# Designing a nanobody against a ChsH2 zinc ribbon protein

The target is a ChsH2 rubredoxin-like zinc ribbon domain-containing protein from Bacillota.

Target sequence: MAIKLEKVVEKFYLSLEEGKIMGRKCPKCGNVEFPPVYACNECGNYETEWYEISGKAKLHSIVLPAALSSKPEYKKMGKFAYGEVELEEGTRLNAVVRGISKKNRAELTEKLPLNIHASIIDRDGGFKTVVFDPDEE

Starting nanobody, numbered sequentially along the chain: QVQLQESGGGLVQPGGSLRLSCAASGSEFFFSYVGWYRQAPGKQREPVAISTSGRRAHYAEPVKGRFTISRDNAQNKVYLQMNSLKPEDTAVYYCWLFDFFGATESWGQGTQVTVSS

Co-folded model of the target and the binder:
Amino acid sequence: MAIKLEKVVEKFYLSLEEGKIMGRKCPKCGNVEFPPVYACNECGNYETEWYEISGKAKLHSIVLPAALSSKPEYKKMGKFAYGEVELEEGTRLNAVVRGISKKNRAELTEKLPLNIHASIIDRDGGFKTVVFDPDEE
Amino acid sequence: QVQLQESGGGLVQPGGSLRLSCAASGSEFFFSYVGWYRQAPGKQREPVAISTSGRRAHYAEPVKGRFTISRDNAQNKVYLQMNSLKPEDTAVYYCWLFDFFGATESWGQGTQVTVSS
């Protein structure tokens, strides 16, 4: 039975309040969708199921933001970049990665792929979201 | 908030093709659903195609096999290739984005697609 998109979004955010980062897994082909969607993007199967991702991932690229936003939520995160993230589950997505700036970008680029992990953070408006942070080494 | 601007609509004969483009500004296509909705005169707005990663997308049944969504993350653009167009495809097409980072929804102003002989 196909799940509606609005219910997928609702559960994703409610699960973050419980410390769970949810995607959807296709039992037919094994693909894990993150962010979660109502069907499998690989094979089209609508009978996907909720799956808690491990949060372990690798960063494959670094793109610095074009300019700092004046919005408070961007300032609260400290320095960050965007990049292509590969989850342990194999899923690729573009996401926010903290702790990367103009000062360390070149060094970190030479070390790609970097081990990173998902983190749940608070956002303005009383909700939680997901970013990635470099692993300690 | 993300601002979305569509282009590429127009008048086309049945069986023809159009490629819609949507440019985003004010934020990035990272960690988001991005896609296309449409609204025909006198009808409710309906989803057409939705993608989360630029891989295969989910399509409304009437457009499966004829429409293809794609995205260019480097340029913050999303496209809808519409082939084998039918009069039933006549609608205003809206670019749509749901940003999971900010939990926000954004809509473009729409671009008219008219399929008529």
């Amino acid at each position: 039975m196909a799940i509606k998109l609005e219910k997928v979004v609702e559960k994703f955010y409610l699960s973050l309040e419980e410390g769970k980062i949810m995607g959807r897994k296709c039992p037919k082909c094994g693909n894990v969708e993150f962010p979660p969607v109502y069907a499998c993007n690989e094979c089209g199967n609508y009978e996907t199921e909720w799956y808690e991702i491990s949060g372990k991932a690798k960063l494959h690229s670094i793109v610095l933001p074009a300019a700092l936003s004046s919005k408070p939520e961007y300032k609260k995160m400290g320095k960050f970049a965007y990049g292509e993230v590969e989850l342990e589950e194999g899923t690729r997505l573009n996401a926010v990665v903290r702790g990367i700036s103009k000062k360390n970008r070149a060094e970190l680029t030479e070390k790609l792929p970097l081990n990173i992990h998902a983190s749940i953070i608070d956002r303005d408006g009383g909700f939680k979201t997901v970013v990635f942070d470099p692993d300690e080494e | 908030q993300v601002q979305l601007q569509e282009s590429g609509g127009g008048l086309v004969q049945p069986g023809g093709s159009l490629r819609l483009s949507c440019a985003a500004s004010g934020s990035e296509f990272f960690f988001s659903y991005v896609g296309w909705y449409r609204q025909a005169p006198g009808k409710q707005r309906e989803p057409v195609a939705i993608s989360t990663s630029g891989r295969r997308a989910h399509y409304a049944e009437p457009v499966k096999g004829r429409f293809t969504i794609s995205r260019d993350n480097a340029q913050n653009k999303v496209y809808l290739q519409m082939n084998s167009l039918k009069p039933e495809d006549t609608a205003v097409y809206y670019c749509w984005l749901f940003d999971f980072f900010g939990a926000t929804e954004s809509w473009g102003q729409g671009t008219q697609v008219t399929v008529s002989s």

All structures and binding outcomes here are computed predictions, not measurements.

## Step 1: Phe100Gln/Gly102Leu

Phe100Gln/Gly102Leu likely makes the nanobody a far looser binder than the starting design, which remains the current lead. In the binder's CDR3 loop, Phe100 nestles against the target's Val9, Phe12, Tyr13 and Pro35, while Gly102 grazes target Arg123 and Phe127. The variant has no reliable modelled pose. Polar glutamine probably suits the greasy patch poorly, though leucine's bulk may also hurt.

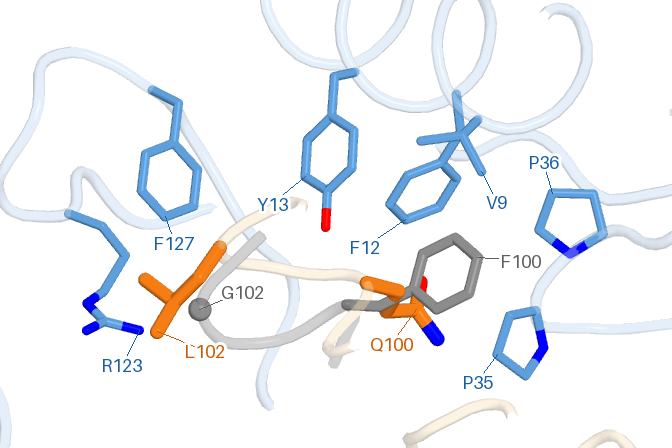
Phe100Gln/Gly102Leu overlaid on the earlier pose, with old side chains gray, new ones orange and target residues, including Phe12, Tyr13 and Arg123, blue. These views use one predicted model apiece and draw its polar contacts as dashes; the text follows the consensus of the predictions, so the two can differ.

## Step 2: Phe30Trp/Asp99Phe/Gly102Ala

Judged against the current lead, Phe30Trp/Asp99Phe/Gly102Ala confers greatly diminished predicted binding. Phe30 in CDR1 rests on the target's Tyr82 and Asn94, whereas binder Asp99 and Gly102 only brush the surface. All three replacements add bulk, so crowding is plausible, but the variant cannot be placed well enough to tell.

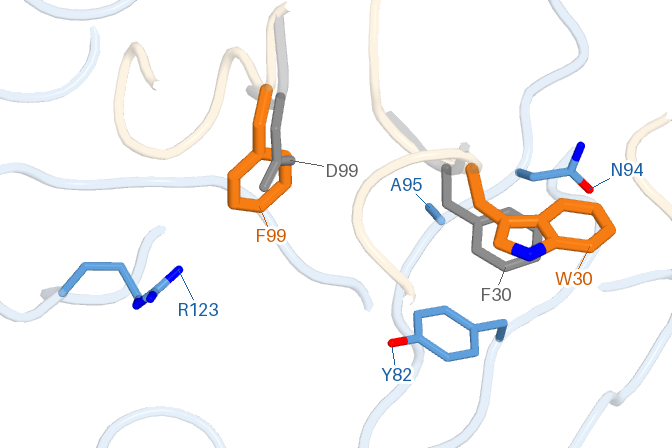
Phe30Trp/Asp99Phe overlaid on the earlier pose, with target Tyr82, Asn94 and Arg123.

## Step 3: Arg56Gly/Phe100Thr

Relative to the current lead, Arg56Gly/Phe100Thr is predicted to make a poorer binder. Arg56 in CDR2 lies against the target's Asn41, and glycine has no side chain to do that job. Threonine offers much less nonpolar surface than the binder's Phe100. Either loss could matter, and the new pose is uncertain.

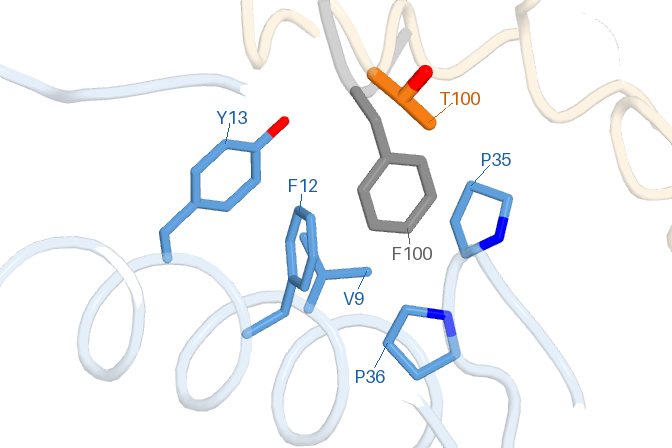
Phe100Thr with target Val9, Phe12, Tyr13 and Pro35.

## Step 4: Ile50Val/Arg55Asn/Gly102Asp

The predicted effect of Ile50Val/Arg55Asn/Gly102Asp on binding, judged against the current lead, is an improvement. Where glycine made only glancing contact, binder Asp102 forms a salt bridge with the target's Arg123, and both hydrogen-bonds to and leans on its Tyr74. Binder position 50 still skims target Leu5 and Tyr38, and position 55 has no steady partner before or after.

Elsewhere, binder Ser27 and Phe30 pick up target Tyr82 and Gly83 respectively, while binder Phe31 loses target Phe34, Pro35 and Leu93. The new charge pair is the likeliest source of the gain, although it is not tested alone. All three replacements carry forward.

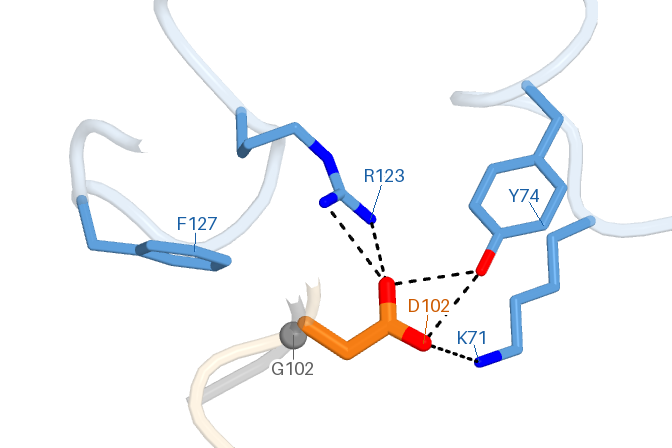
Gly102Asp with target Lys71, Tyr74, Arg123 and Phe127.

## Step 5: Phe100Thr/Ala103Leu

Phe100Thr/Ala103Leu is computed to be unfavorable for binding compared with the current lead. The pose shifts, and binder Thr100 keeps only the target's Pro35. Binder residue 103 leaves target Tyr13 and Phe127 for Val9, Phe12, Pro35 and Pro36. Leucine seems to fill part of the space the ring vacates, without making up for it.

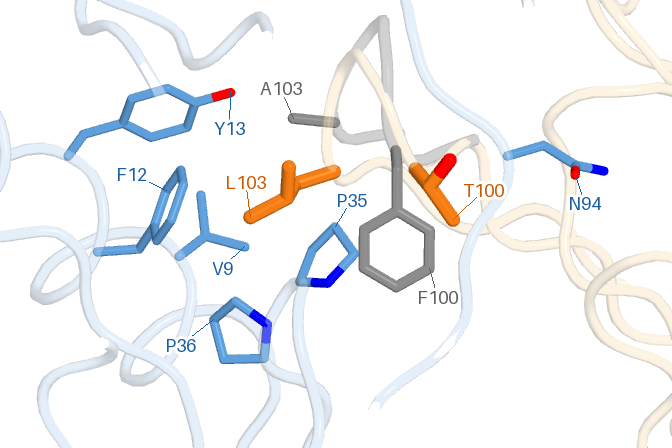
Phe100Thr/Ala103Leu with target Val9, Phe12 and Pro35, the old binder overlaid on the new pose.

## Step 6: Tyr33Asp/Phe100Thr

With Tyr33Asp/Phe100Thr, predicted affinity falls far below that of the current lead. Tyr33 in CDR1 sits against the target's Pro35 and Val37 and hydrogen-bonds to the Pro35 backbone. No dependable pose emerges, but trading two aromatic rings for short polar groups probably strips away too much packing.

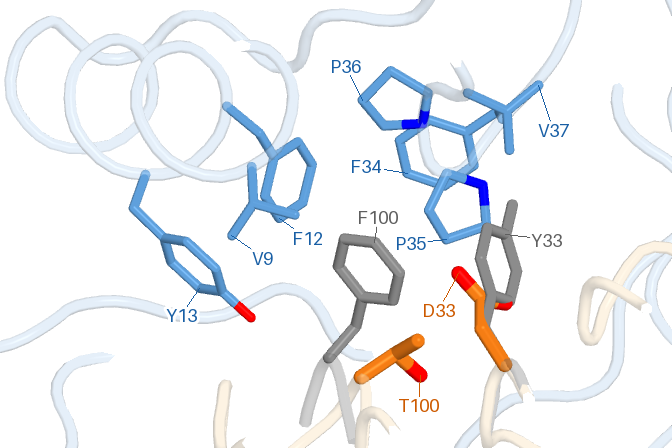
Tyr33Asp/Phe100Thr overlaid on the earlier pose, with target Phe12, Pro35 and Val37.

## Step 7: Glu28Asp/Thr52Arg

Glu28Asp/Thr52Arg likely makes the nanobody a tighter binder than the current lead. Thr52 in CDR2 hardly reaches the target's Val37. The longer, positive arginine forms a salt bridge with target Glu33, hydrogen-bonds to the backbone of Arg92 and lies along Leu93. Binder residue 28 stays peripheral, trading a light touch on target Tyr74 for Ser69 and Tyr82.

As the pose shifts, binder Phe31 gains target Phe12, Phe34 and Pro35, and the contacts that binder Ser27 and Phe30 acquired in step 4 disappear. Arginine's reach plausibly drives the improvement, though the two changes are not separated. Both join the current lead.

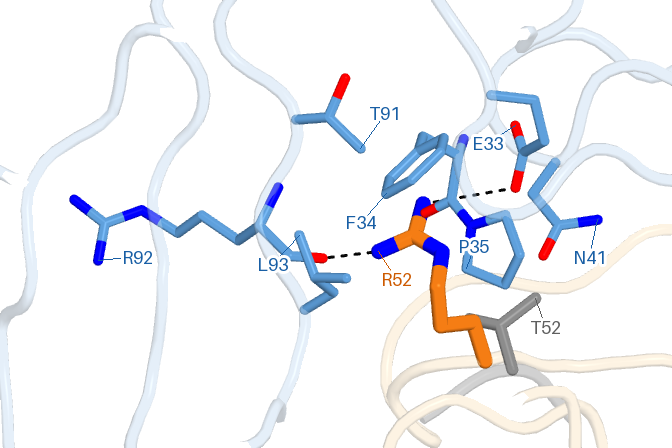
Thr52Arg with target Glu33, Arg92 and Leu93.

## Step 8: Phe29Leu/Asp102Gly

Against the current lead, Phe29Leu/Asp102Gly confers sharply diminished predicted binding. Binder Asp102 now pairs with both Lys71 and Arg123 of the target and hydrogen-bonds to its Tyr74, while binder Phe29 merely grazes target Asn94. The variant's pose is unresolved, but losing the carboxylate is the likelier cause, consistent with step 4.

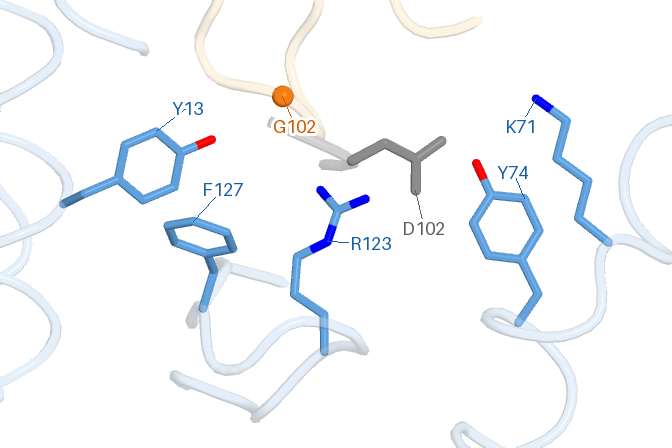
Asp102Gly with target Lys71, Tyr74 and Arg123.

## Step 9: Asn55Arg/Ala103Phe

Asn55Arg/Ala103Phe is expected to make a much poorer binder than the current lead. Binder Asn55 has no lasting contact, and arginine simply restores the starting residue. Binder Ala103 tucks against the target's Tyr13 and Phe127, where a phenyl ring may not fit. Without a trustworthy pose, that remains an inference.

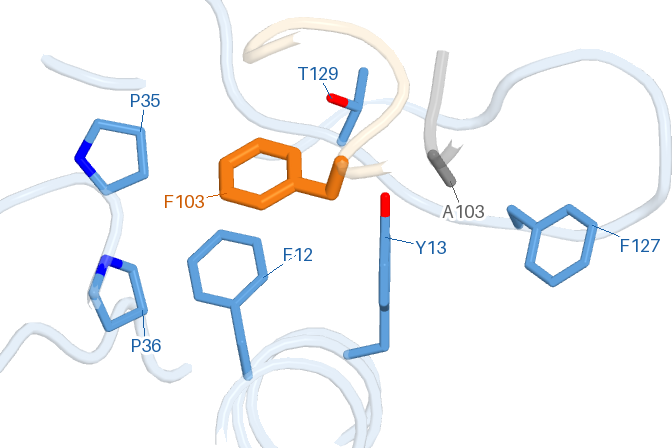
Ala103Phe with target Phe12, Tyr13 and Phe127.

## Step 10: His58Thr/Phe101Asp

The computed effect of His58Thr/Phe101Asp on binding is a large reduction from the current lead. Binder Phe101 is surrounded by the target's Tyr74, Met77, Val96, Arg123, Thr129 and Val131. His58 in CDR2 meets target Tyr38, Ala39, Gly44 and Tyr46, hydrogen-bonding to the last. The variant cannot be placed reliably. Burying a charge in the ring's place is probably costly, and threonine may be too short to stand in for histidine.

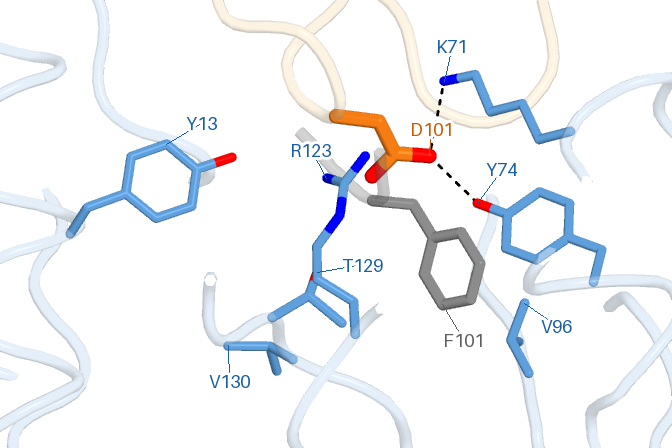
Phe101Asp with target Tyr74, Val96, Arg123 and Thr129.

## Step 11: Phe100Thr/Ala103Phe/Thr104Ser

Phe100Thr/Ala103Phe/Thr104Ser is predicted to be strongly unfavorable next to the current lead. Binder Phe100 and Ala103 both touch the target's Tyr13, while binder Thr104 has no steady partner. No clear pose results, but a ring added at 103 apparently cannot make up for one removed at 100.

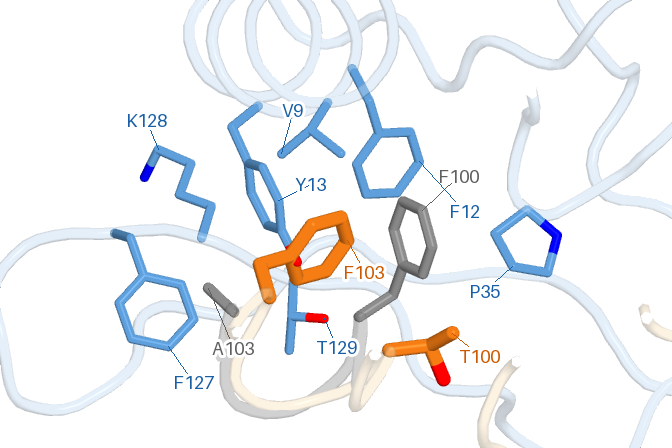
Phe100Thr/Ala103Phe overlaid on the earlier pose, with target Phe12, Tyr13 and Phe127.

## Step 12: Asn55Arg/Asp102Glu/Ala103Phe

With Asn55Arg/Asp102Glu/Ala103Phe, modelled affinity falls steeply from the current lead. Glutamate keeps the charge that binder Asp102 offers target Lys71 and Arg123, on a longer arm. The pose is uncertain, and the other two replacements already fare badly in step 9, so this says little about glutamate itself.

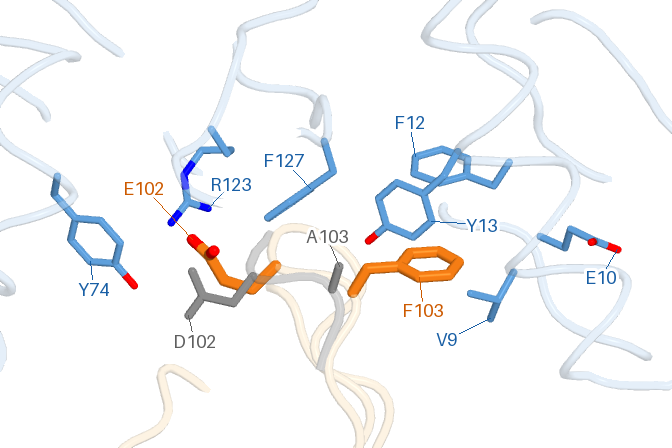
Asp102Glu/Ala103Phe overlaid on the earlier pose, with target Tyr13, Tyr74, Arg123 and Phe127.

## Step 13: His58Asn/Ala103Phe

His58Asn/Ala103Phe likely makes the nanobody a far looser binder than the current lead. Asparagine can hydrogen-bond, but lacks the ring that binder His58 sets against target Tyr38 and Tyr46. With no convincing pose, its effect cannot be separated from possible crowding by binder Phe103.

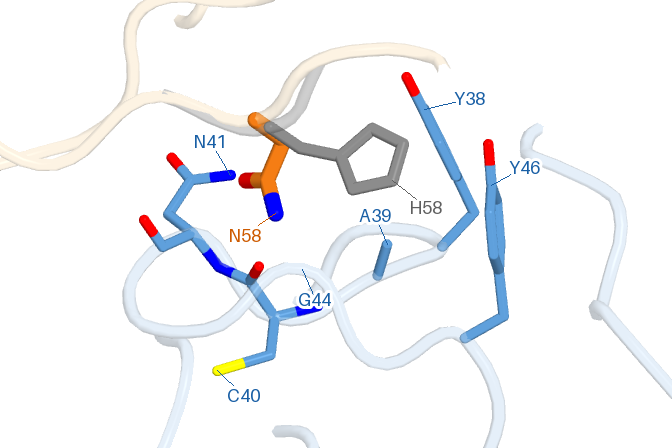
His58Asn overlaid on the earlier pose, with target Tyr38, Ala39, Gly44 and Tyr46.

## Step 14: His58Phe/Phe100Tyr

Judged against the current lead, His58Phe/Phe100Tyr confers much weaker predicted binding. In a shifted pose, binder Phe58 touches the target's Asn41 and Gly44, without histidine's hydrogen bond to Tyr46. Binder Tyr100 keeps its backbone hydrogen bonds to target Tyr13 and Thr129 and gains Leu93, but stops packing against Val9, Tyr13 and Pro36.

Binder Phe31 also slides from target Phe12, Phe34 and Pro35 to Tyr82, Ala95 and Val96. Keeping a ring at both positions is evidently not enough, perhaps because the placement of polar atoms matters too.

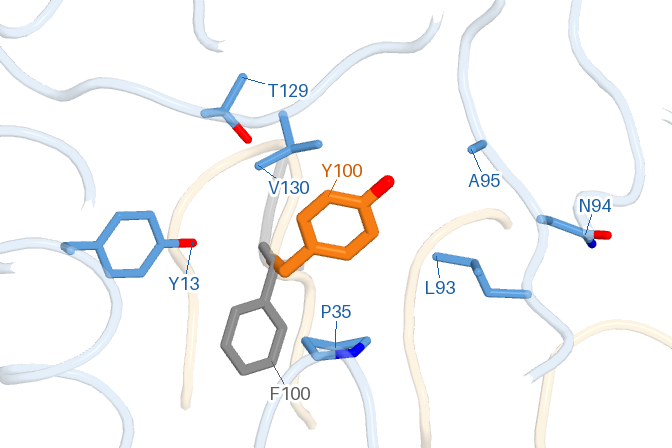
Phe100Tyr with target Tyr13, Pro35, Leu93 and Thr129.

## Step 15: Phe29Ile/Tyr33Asp/Asn55Arg

Relative to the current lead, Phe29Ile/Tyr33Asp/Asn55Arg is predicted to make a far poorer binder. Binder Tyr33 hydrogen-bonds to the target's Glu33 and Pro35 backbone. Aspartate loses both bonds, only skims target Val37 and may be repelled by that glutamate. Binder Ile29 finds no steady contact, and the pose shifts, again pulling binder Phe31 off target Phe12, Phe34 and Pro35.

Binder Arg55 does gain a salt bridge to target Glu33 and a hydrogen bond to the Arg92 backbone, but these apparently cannot offset the losses.

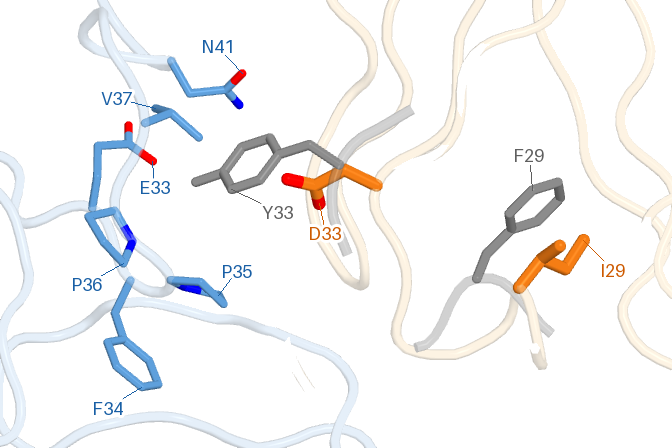
Phe29Ile/Tyr33Asp with target Glu33, Pro35 and Val37.

## Step 16: Gly26Tyr/Phe31Tyr

The expected effect of Gly26Tyr/Phe31Tyr on binding, against the current lead, is a large reduction. Binder Phe31 sits among the target's Phe12, Phe34, Pro35, Leu93 and Val130, a nonpolar setting that may not tolerate a hydroxyl. Binder Gly26 has no regular contact, but replacing a flexible glycine could reshape CDR1. The pose is too uncertain to decide between these explanations.

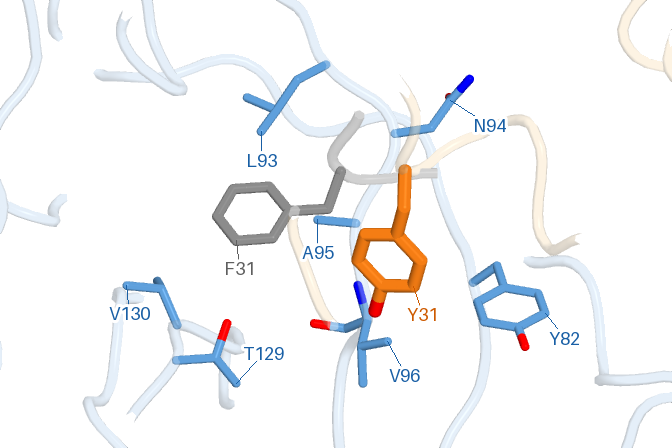
Phe31Tyr overlaid on the earlier pose, with target Leu93, Asn94 and Val130.

## Step 17: Tyr33Asp/Ser53Thr/Ala103Phe

Tyr33Asp/Ser53Thr/Ala103Phe is computed to be highly unfavorable compared with the current lead. Binder Ser53 has no stable contact, and the variant has no reliable pose. The likelier causes are the loss of binder Tyr33 from target Glu33, Pro35 and Val37, and added bulk beside target Tyr13 and Phe127.

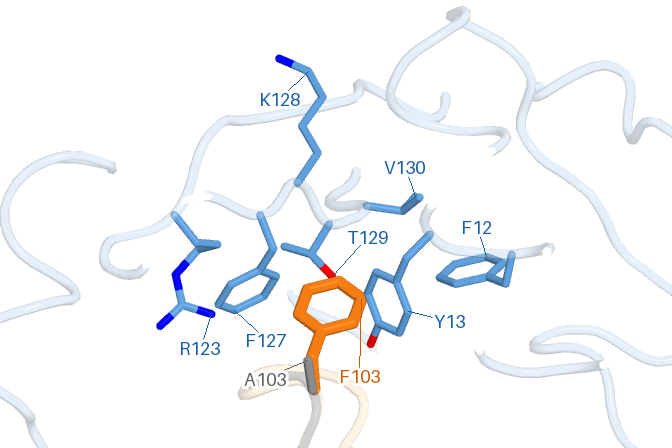
Ala103Phe overlaid on the earlier pose, with target Tyr13, Phe127 and Thr129.

## The resulting design: Glu28Asp/Ile50Val/Thr52Arg/Arg55Asn/Gly102Asp

The best design combines the replacements from steps 4 and 7. It is predicted to bind far better than the starting nanobody, with moderate confidence in its modelled interface.

Final sequence: QVQLQESGGGLVQPGGSLRLSCAASGSDFFFSYVGWYRQAPGKQREPVAVSRSGNRAHYAEPVKGRFTISRDNAQNKVYLQMNSLKPEDTAVYYCWLFDFFDATESWGQGTQVTVSS

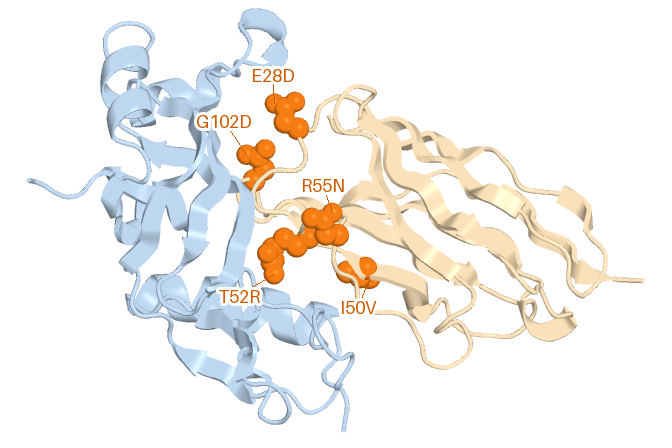
The whole final complex, with the target pale blue, the binder pale orange and side chains that differ from the start as orange spheres.

## What this target wants from a binder

The predictions favor an aromatic core, though every step combines replacements, so individual roles are inferred. Binder Phe31 and Phe100 cover the nonpolar surface around target Phe12 and Pro35, and binder Phe101 fills the site by target Tyr74, Met77 and Val96. Binder Tyr33 and His58 pair ring packing with hydrogen bonds to target Glu33 and Tyr46 respectively.

Around that core, they favor complementary charges: aspartate at binder position 102 facing target Lys71 and Arg123, and arginine at binder position 52 reaching target Glu33. Binder Arg56 also pairs with target Glu42 in the final model.

On the binder, the predictions argue against short polar or acidic residues in place of the core rings, added hydroxyls at 31 or 100, and swapping out His58. They also favor keeping alanine at 103 over bulky leucine or phenylalanine.